# A nanobody interface on an archaeal TFIIS-type domain-containing protein

The surface covered by the nanobody combined exposed β-strands, a hydrophobic patch and a rim of acidic residues. It belonged to an archaeal TFIIS-type domain-containing protein.

Target sequence: MMKKETVRKSMTYTIDLTKIDGDGAFPCPKCGTIISPDDESEETYQIVETKVKDDELAELMLTCNKCGCTIKLTGFLSQPES

Starting nanobody: EVQLLESGGGEVQPGGSLRLSCAASGFTISNYLMSWYRQAPGKQREWVSTITVRGNTNYAESVKGRFTISRDNAKNTLYLQMSSLRAEDTAVYYCAAFWFPGGYFGIRSGYSSPYWGQGTLVTVKP

The nanobody's framework lay against target residues Val48 to Asp55. Among its binding loops, CDR2 met target Glu42, while CDR3 extended over the hydrophobic patch around target Leu60 and Phe76. All structures and effects on binding were computed, not measured. Each round mutated the current lead, initially this starting design, and was judged against it.

## Round 1: N58Y/F105V/S112K

Predicted affinity fell sharply with N58Y/F105V/S112K. Binder Asn58 had rested on target Val48, and binder Phe105 on target Pro37, Tyr45, Leu60, Leu73 and Phe76. Valine may have been too small for that patch, but no reliable pose emerged to check this.

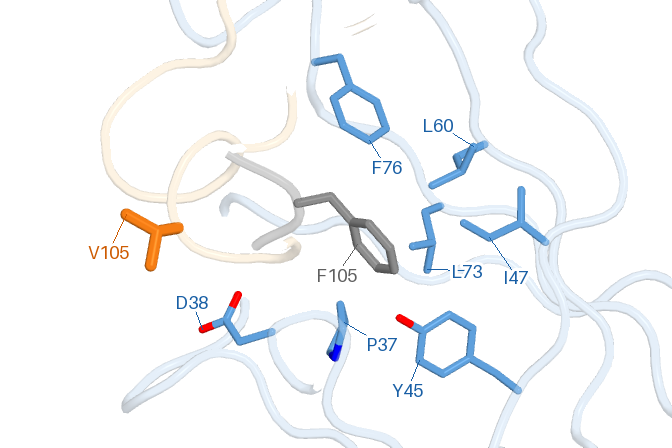
F105V laid onto the earlier pose, with the old side chain gray, the new one orange and target residues, including Pro37, Tyr45 and Phe76, blue. These views use one predicted model apiece and draw its polar contacts as dashes; a bond that most other predictions lack is treated as absent in the text.

## Round 2: R54S/N58D/G102E

R54S/N58D/G102E ranked far worse and could not be placed with confidence. Binder Arg54 had hydrogen-bonded to the backbone of target Ser41. Removing its positive charge and adding two carboxylates plausibly suited the acidic surface poorly.

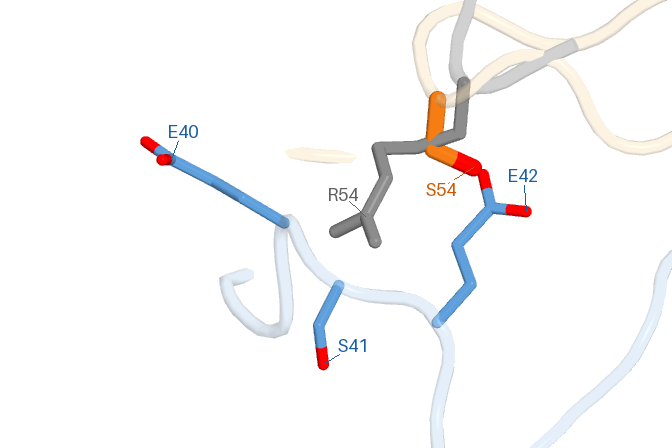
R54S beside target Glu40, Ser41 and Glu42.

## Round 3: R54G/G106A

R54G/G106A left predicted affinity about level and was not retained. Binder Gly54 lost the bond to target Ser41, while Ala106 in CDR3 reached target Pro37. The arginine thus appeared dispensable, unless the new packing compensated.

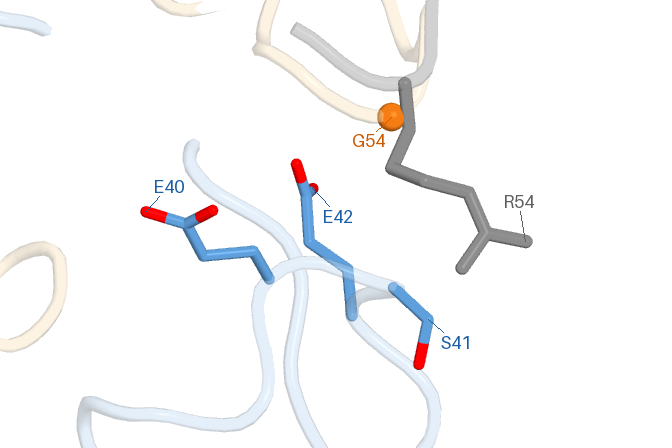
R54G near target Glu40, Ser41 and Glu42.

## Round 4: R54H/Y104I/S112R

The calculation was largely indifferent to R54H/Y104I/S112R, and the lead stayed. Binder His54 bonded to the backbone of target Glu40. Binder residue 104 exchanged target Leu17, Ile20 and Gly24 for Tyr45 and Ile47, perhaps an even hydrophobic trade.

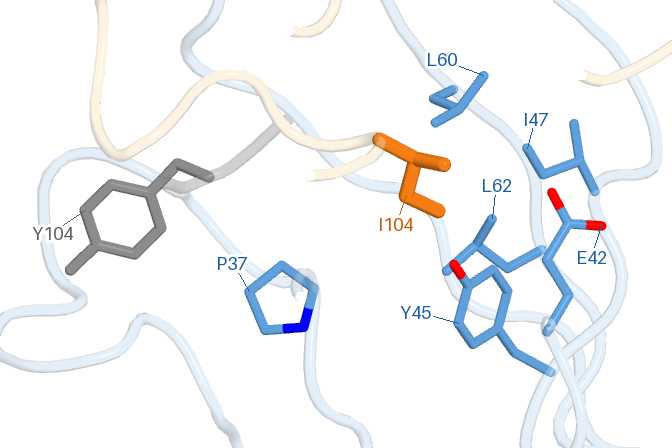
Y104I near target Tyr45 and Ile47, with the old binder laid onto the new pose.

## Round 5: Y104D/I107L/S112N

Y104D/I107L/S112N roughly tied with the lead in the prediction and was set aside. Binder Asp104 gave up the tyrosine's packing, but binder Leu107 added target Thr18 and binder Asn112 reached target Leu57 and Phe76, possibly offsetting the loss.

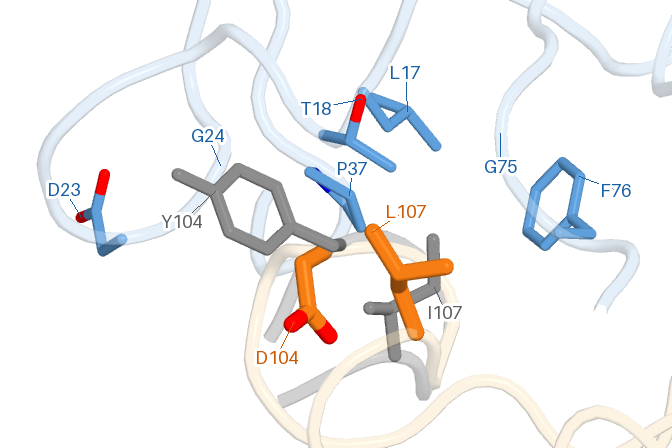
Y104D and I107L with target Leu17, Thr18, Gly24 and Phe76.

## Round 6: T52W/S112K

The calculation strongly disfavored T52W/S112K, yielding no dependable pose. Thr52 in CDR2 had hydrogen-bonded to target Glu42 and lain against Ile47, a site where a bulky indole may not fit.

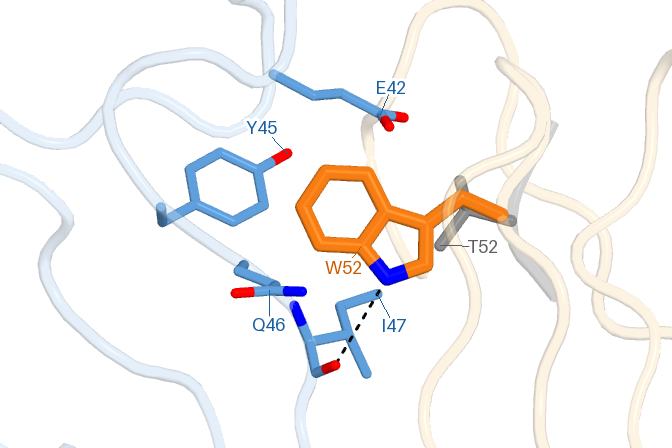
T52W beside target Glu42 and Ile47.

## Round 7: F105I/S113Y

F105I/S113Y was predicted to diminish binding. The pose shifted, and binder Ile105 kept only target Pro37 of the ring's former partners. Binder Tyr113 leaned on target Asp55 and Glu56 but lacked the serine's hydrogen bond to Glu56.

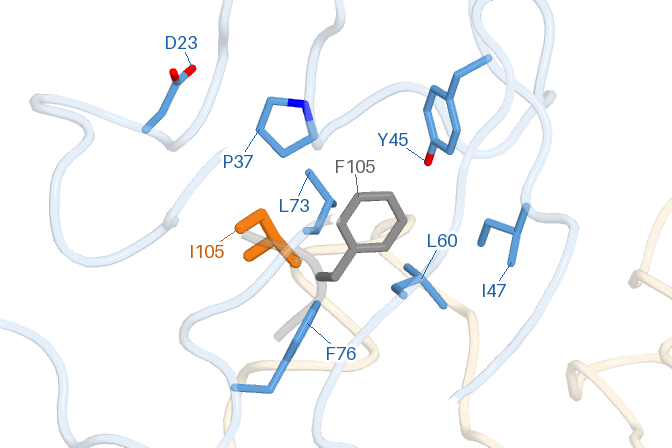
F105I with target Pro37, Tyr45, Leu60 and Phe76.

## Round 8: T57V/F98Y/I107V

T57V/F98Y/I107V came out behind in the prediction. In CDR3, Tyr98 lost target Val52 and the shorter Val107 lost target Phe76, suggesting poorer hydrophobic coverage. Binder Thr57 had only grazed the target.

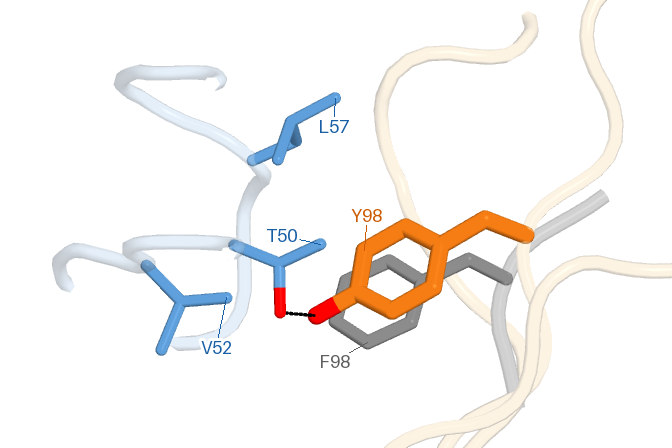
F98Y with target Thr50, Val52 and Leu57.

## Round 9: N56E/S113A

Predicted affinity fell with N56E/S113A. Binder Asn56 and Ser113 had hydrogen-bonded to target Glu42 and Glu56, respectively, and both bonds disappeared. Neither a charged glutamate nor an alanine side chain can donate a hydrogen bond to a carboxylate.

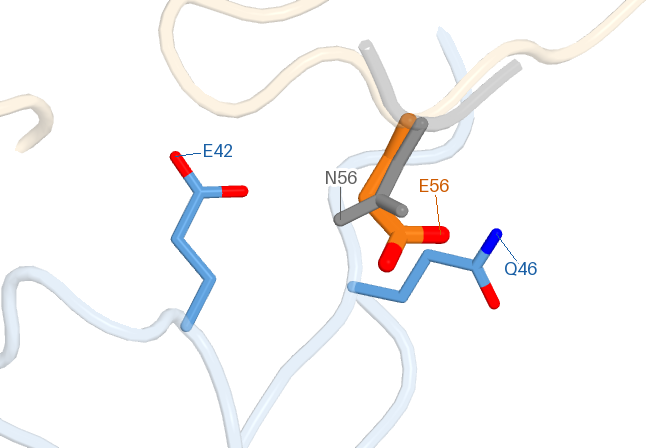
N56E beside target Glu42 and Gln46.

## Round 10: F105W/Y111R

F105W/Y111R was predicted to boost binding and became the current lead. Binder Trp105 kept the phenylalanine's partners, added target Leu17, Phe26, Ile35, Ser36 and Leu62, and hydrogen-bonded to the backbone of target Gly24. Binder Arg111 lost target Leu57 and found no stable partner. The indole, with its broader face and NH donor, was the likelier cause, although it was not tested alone.

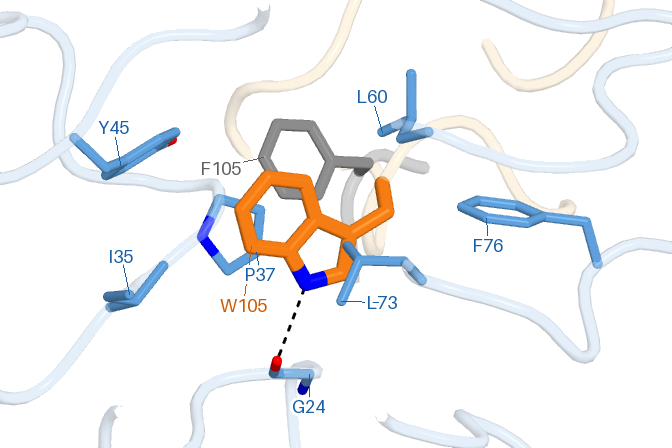
F105W among target Gly24, Ile35, Pro37, Tyr45 and Phe76.

## Round 11: R54Q/Y104F

Predicted affinity rose with R54Q/Y104F, and both mutations were carried forward. Binder Gln54 added a hydrogen bond to the backbone of target Glu40 while retaining Glu42. Binder Phe104 extended beyond target Asp23 and Gly24 to Leu17, Ile20 and Gly22, perhaps because a ring without a hydroxyl settled more easily against nonpolar groups.

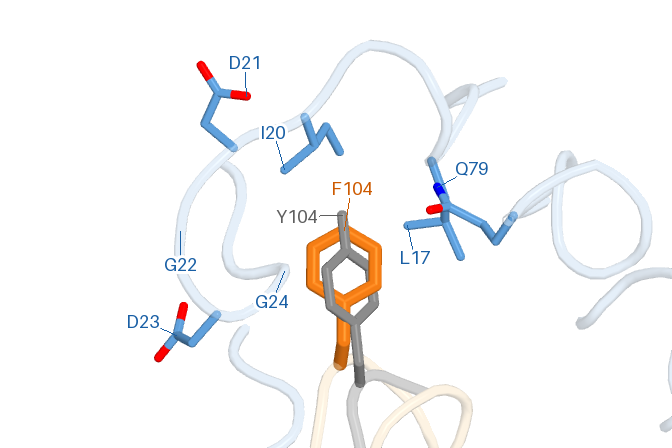
Y104F with target Leu17, Ile20, Asp23 and Gly24.

## Round 12: N58V/S112Y

N58V/S112Y ranked far below the current lead. It put a branched side chain where binder Asn58 had met target Val48, and a large ring where binder Ser112 had skimmed target Glu56. Without a trustworthy pose, the cause remained unresolved.

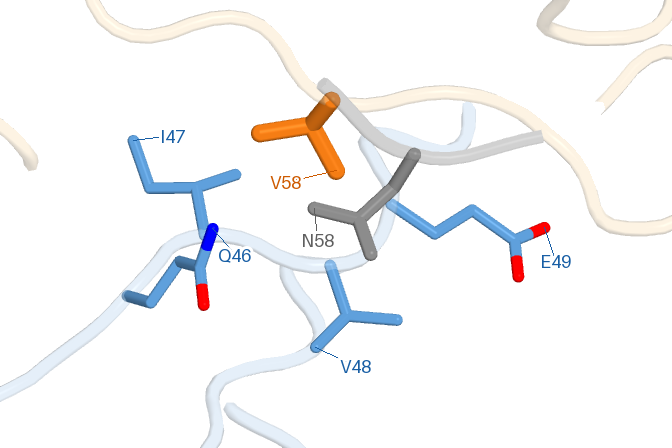
N58V near target Gln46, Val48 and Glu49.

## Round 13: G102K/G106S/S112V

The calculation favored G102K/G106S/S112V, which became the current lead. These CDR3 positions had scarcely engaged the target. Binder Lys102 now lay against target Asp38 and Glu40, complementing their charge, and binder Ser106 touched target Asp23 and bonded through its backbone to Gln79. Binder Val112 covered target Leu57 and Phe76, forming a backbone hydrogen bond with Leu57. Binder Phe104 also moved onto target Pro37, Leu60 and Phe76. No single mutation could be credited.

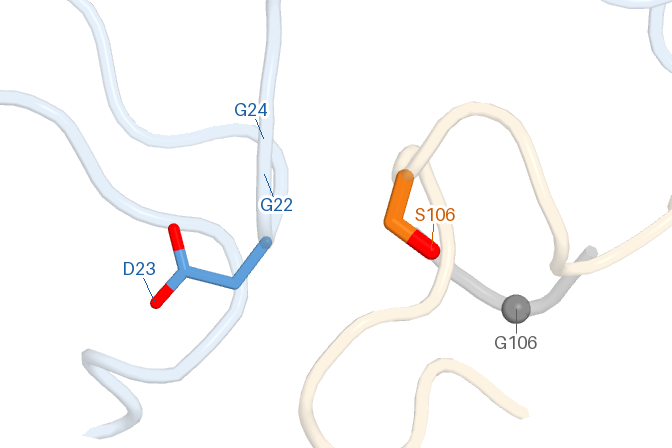
G106S near target Gly22, Asp23 and Gly24, with the old binder laid onto the new pose.

## Round 14: G103N/S106M

G103N/S106M ranked worse. Binder residues 103 and 106 kept their backbone bonds to target Asp38 and Gln79, respectively, although neighboring binder Ile107 lost its own to Gln79. The contacts offered little further explanation.

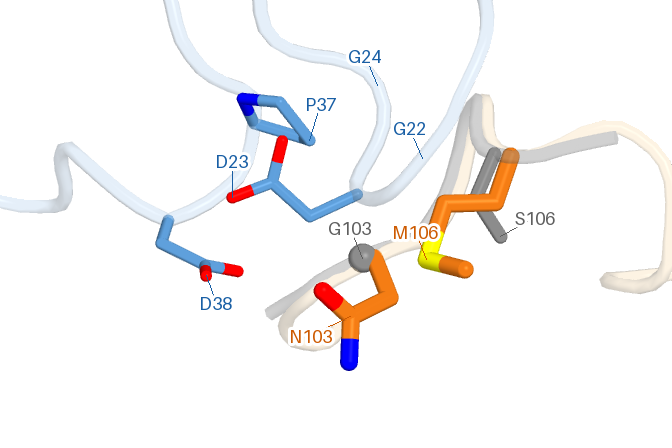
S106M and G103N with target Gly22, Asp23 and Asp38.

## Round 15: T52R/F100W/F104M

Predicted affinity dropped steeply with T52R/F100W/F104M, even though binder Arg52 formed a salt bridge with target Glu42. Binder Trp100 traded target Leu57 for Glu40, and binder Met104 gained target Leu57 but lost Pro37 and Phe76. Disturbed CDR3 packing may have outweighed the new polar contacts.

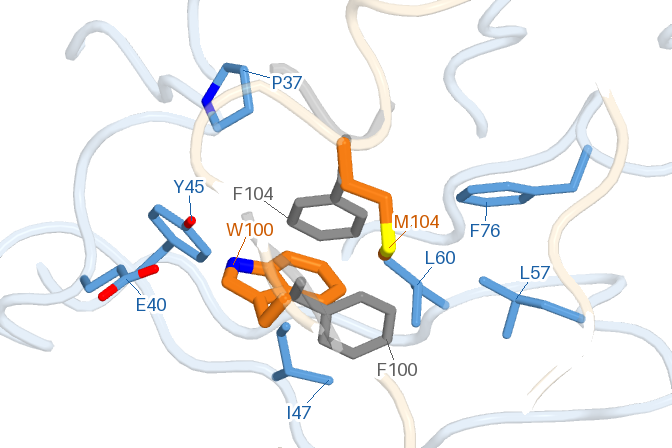
F100W and F104M with target Pro37, Glu40, Leu57 and Phe76.

## Round 16: T52V/F104S

T52V/F104S came out far behind in the prediction. Binder Val52, shaped like threonine but without its hydroxyl, lost the hydrogen bond to target Glu42. The small, polar Ser104 in CDR3 left target Leu60 and Phe76 and only brushed Pro37.

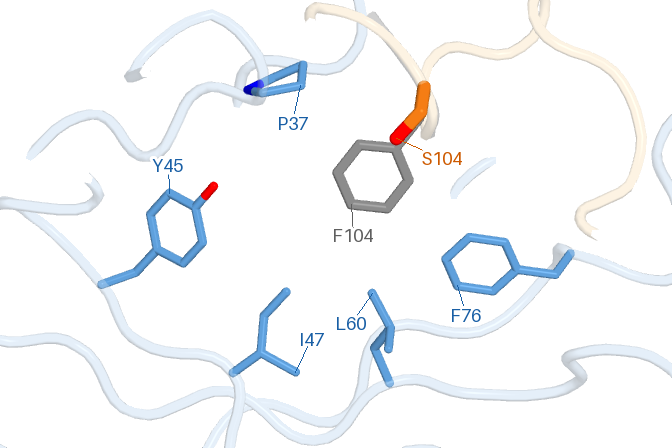
F104S with target Pro37, Leu60 and Phe76.

## Round 17: N58I/S113F

N58I/S113F was predicted to diminish binding greatly. Binder Ile58 still met target Val48, but binder Phe113 could not hydrogen-bond to target Glu56. Bonds from binder Ser35 and Thr52 to target Thr50 and Glu42 also vanished, suggesting wider disruption.

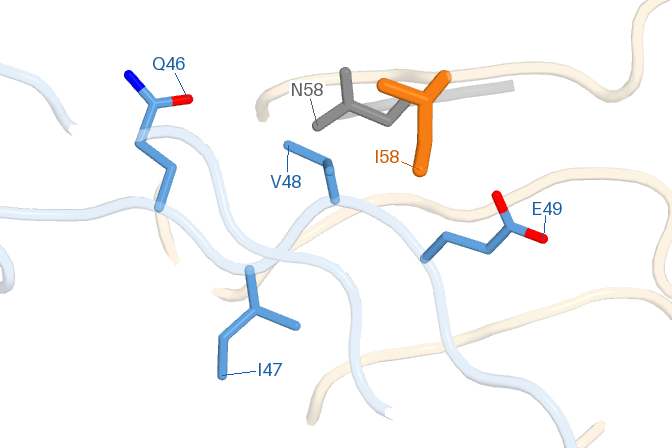
N58I beside target Ile47, Val48 and Glu49.

## Round 18: F98Y/G103L/S106Y

F98Y/G103L/S106Y was heavily disfavored by the calculation. Binder Tyr98 again lost target Val52, while binder Leu103 and Tyr106 no longer held the target, forfeiting backbone bonds to its Asp38 and Gln79. This stretch of CDR3 may accommodate bulk poorly.

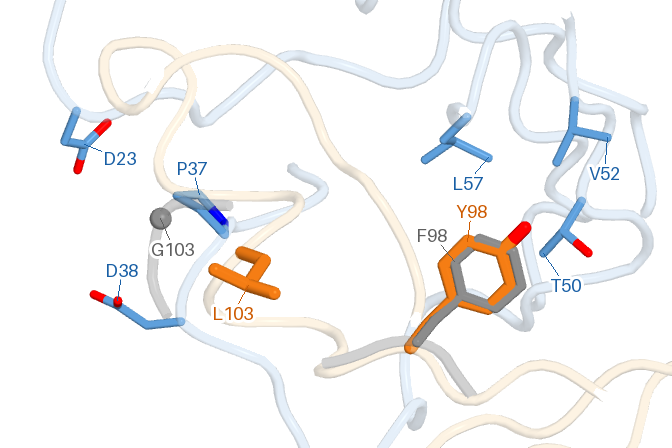
F98Y and G103L with target Asp38, Thr50, Val52 and Leu57.

## Round 19: N56R/P114E

N56R/P114E ranked much worse, with no credible pose. Binder Asn56 had bonded to target Glu42, and arginine may have been too long there. Replacing binder Pro114 could also have loosened CDR3 and brought negative charge near target Asp55 and Glu56.

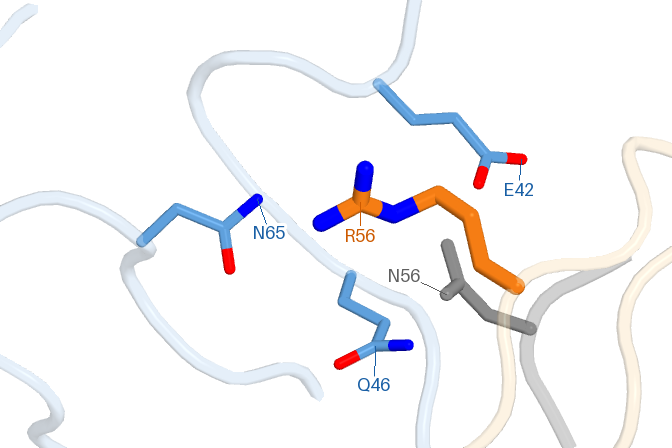
N56R near target Glu42, Gln46 and Asn65.

## The final design: R54Q/G102K/Y104F/F105W/G106S/Y111R/S112V

The best design combined the mutations of rounds 10, 11 and 13. It ranked far better than the start and had a confidently predicted interface.

Final nanobody: EVQLLESGGGEVQPGGSLRLSCAASGFTISNYLMSWYRQAPGKQREWVSTITVQGNTNYAESVKGRFTISRDNAKNTLYLQMSSLRAEDTAVYYCAAFWFPKGFWSIRSGRVSPYWGQGTLVTVKP

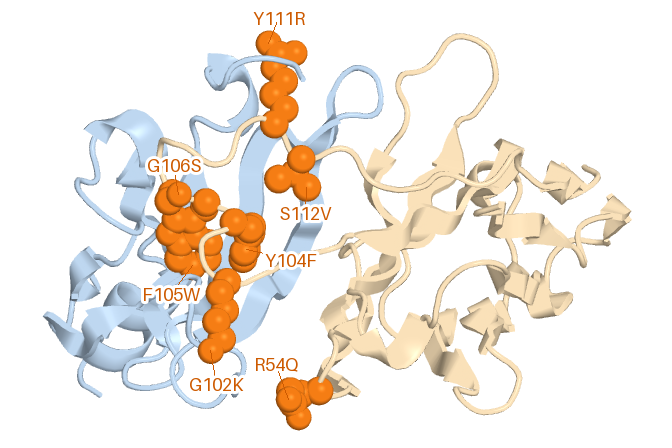
The final complex, with the target pale blue, the binder pale orange and the mutated side chains as orange spheres.

On this target, the predictions favored an aromatic CDR3 core: tryptophan at binder position 105 and phenylalanine at 104 on the hydrophobic patch, with Phe98, Phe100 and Val112 around target Leu57. Binder position 104 tolerated substitution early, but appeared less forgiving once its ring had moved onto that patch. Framework Tyr37, Arg45, Trp47 and Trp116 supplied further contacts but were never varied.

At the acidic rim, the predictions preferred compact hydrogen-bond donors: binder Thr52 and Asn56 for target Glu42, and binder Ser113 for target Glu56. Binder Gln54 and Lys102 met target Glu40, and binder Arg111, unengaged when introduced, ultimately formed a salt bridge with target Glu81.

The predictions disfavored variants with smaller aliphatic residues at binder position 105, tyrosine at 98, bulk at 103 or 106, or any tested replacement of Thr52, Asn56, Asn58 or Ser113. Because mutations always came in combination, each of these positional preferences remained an inference.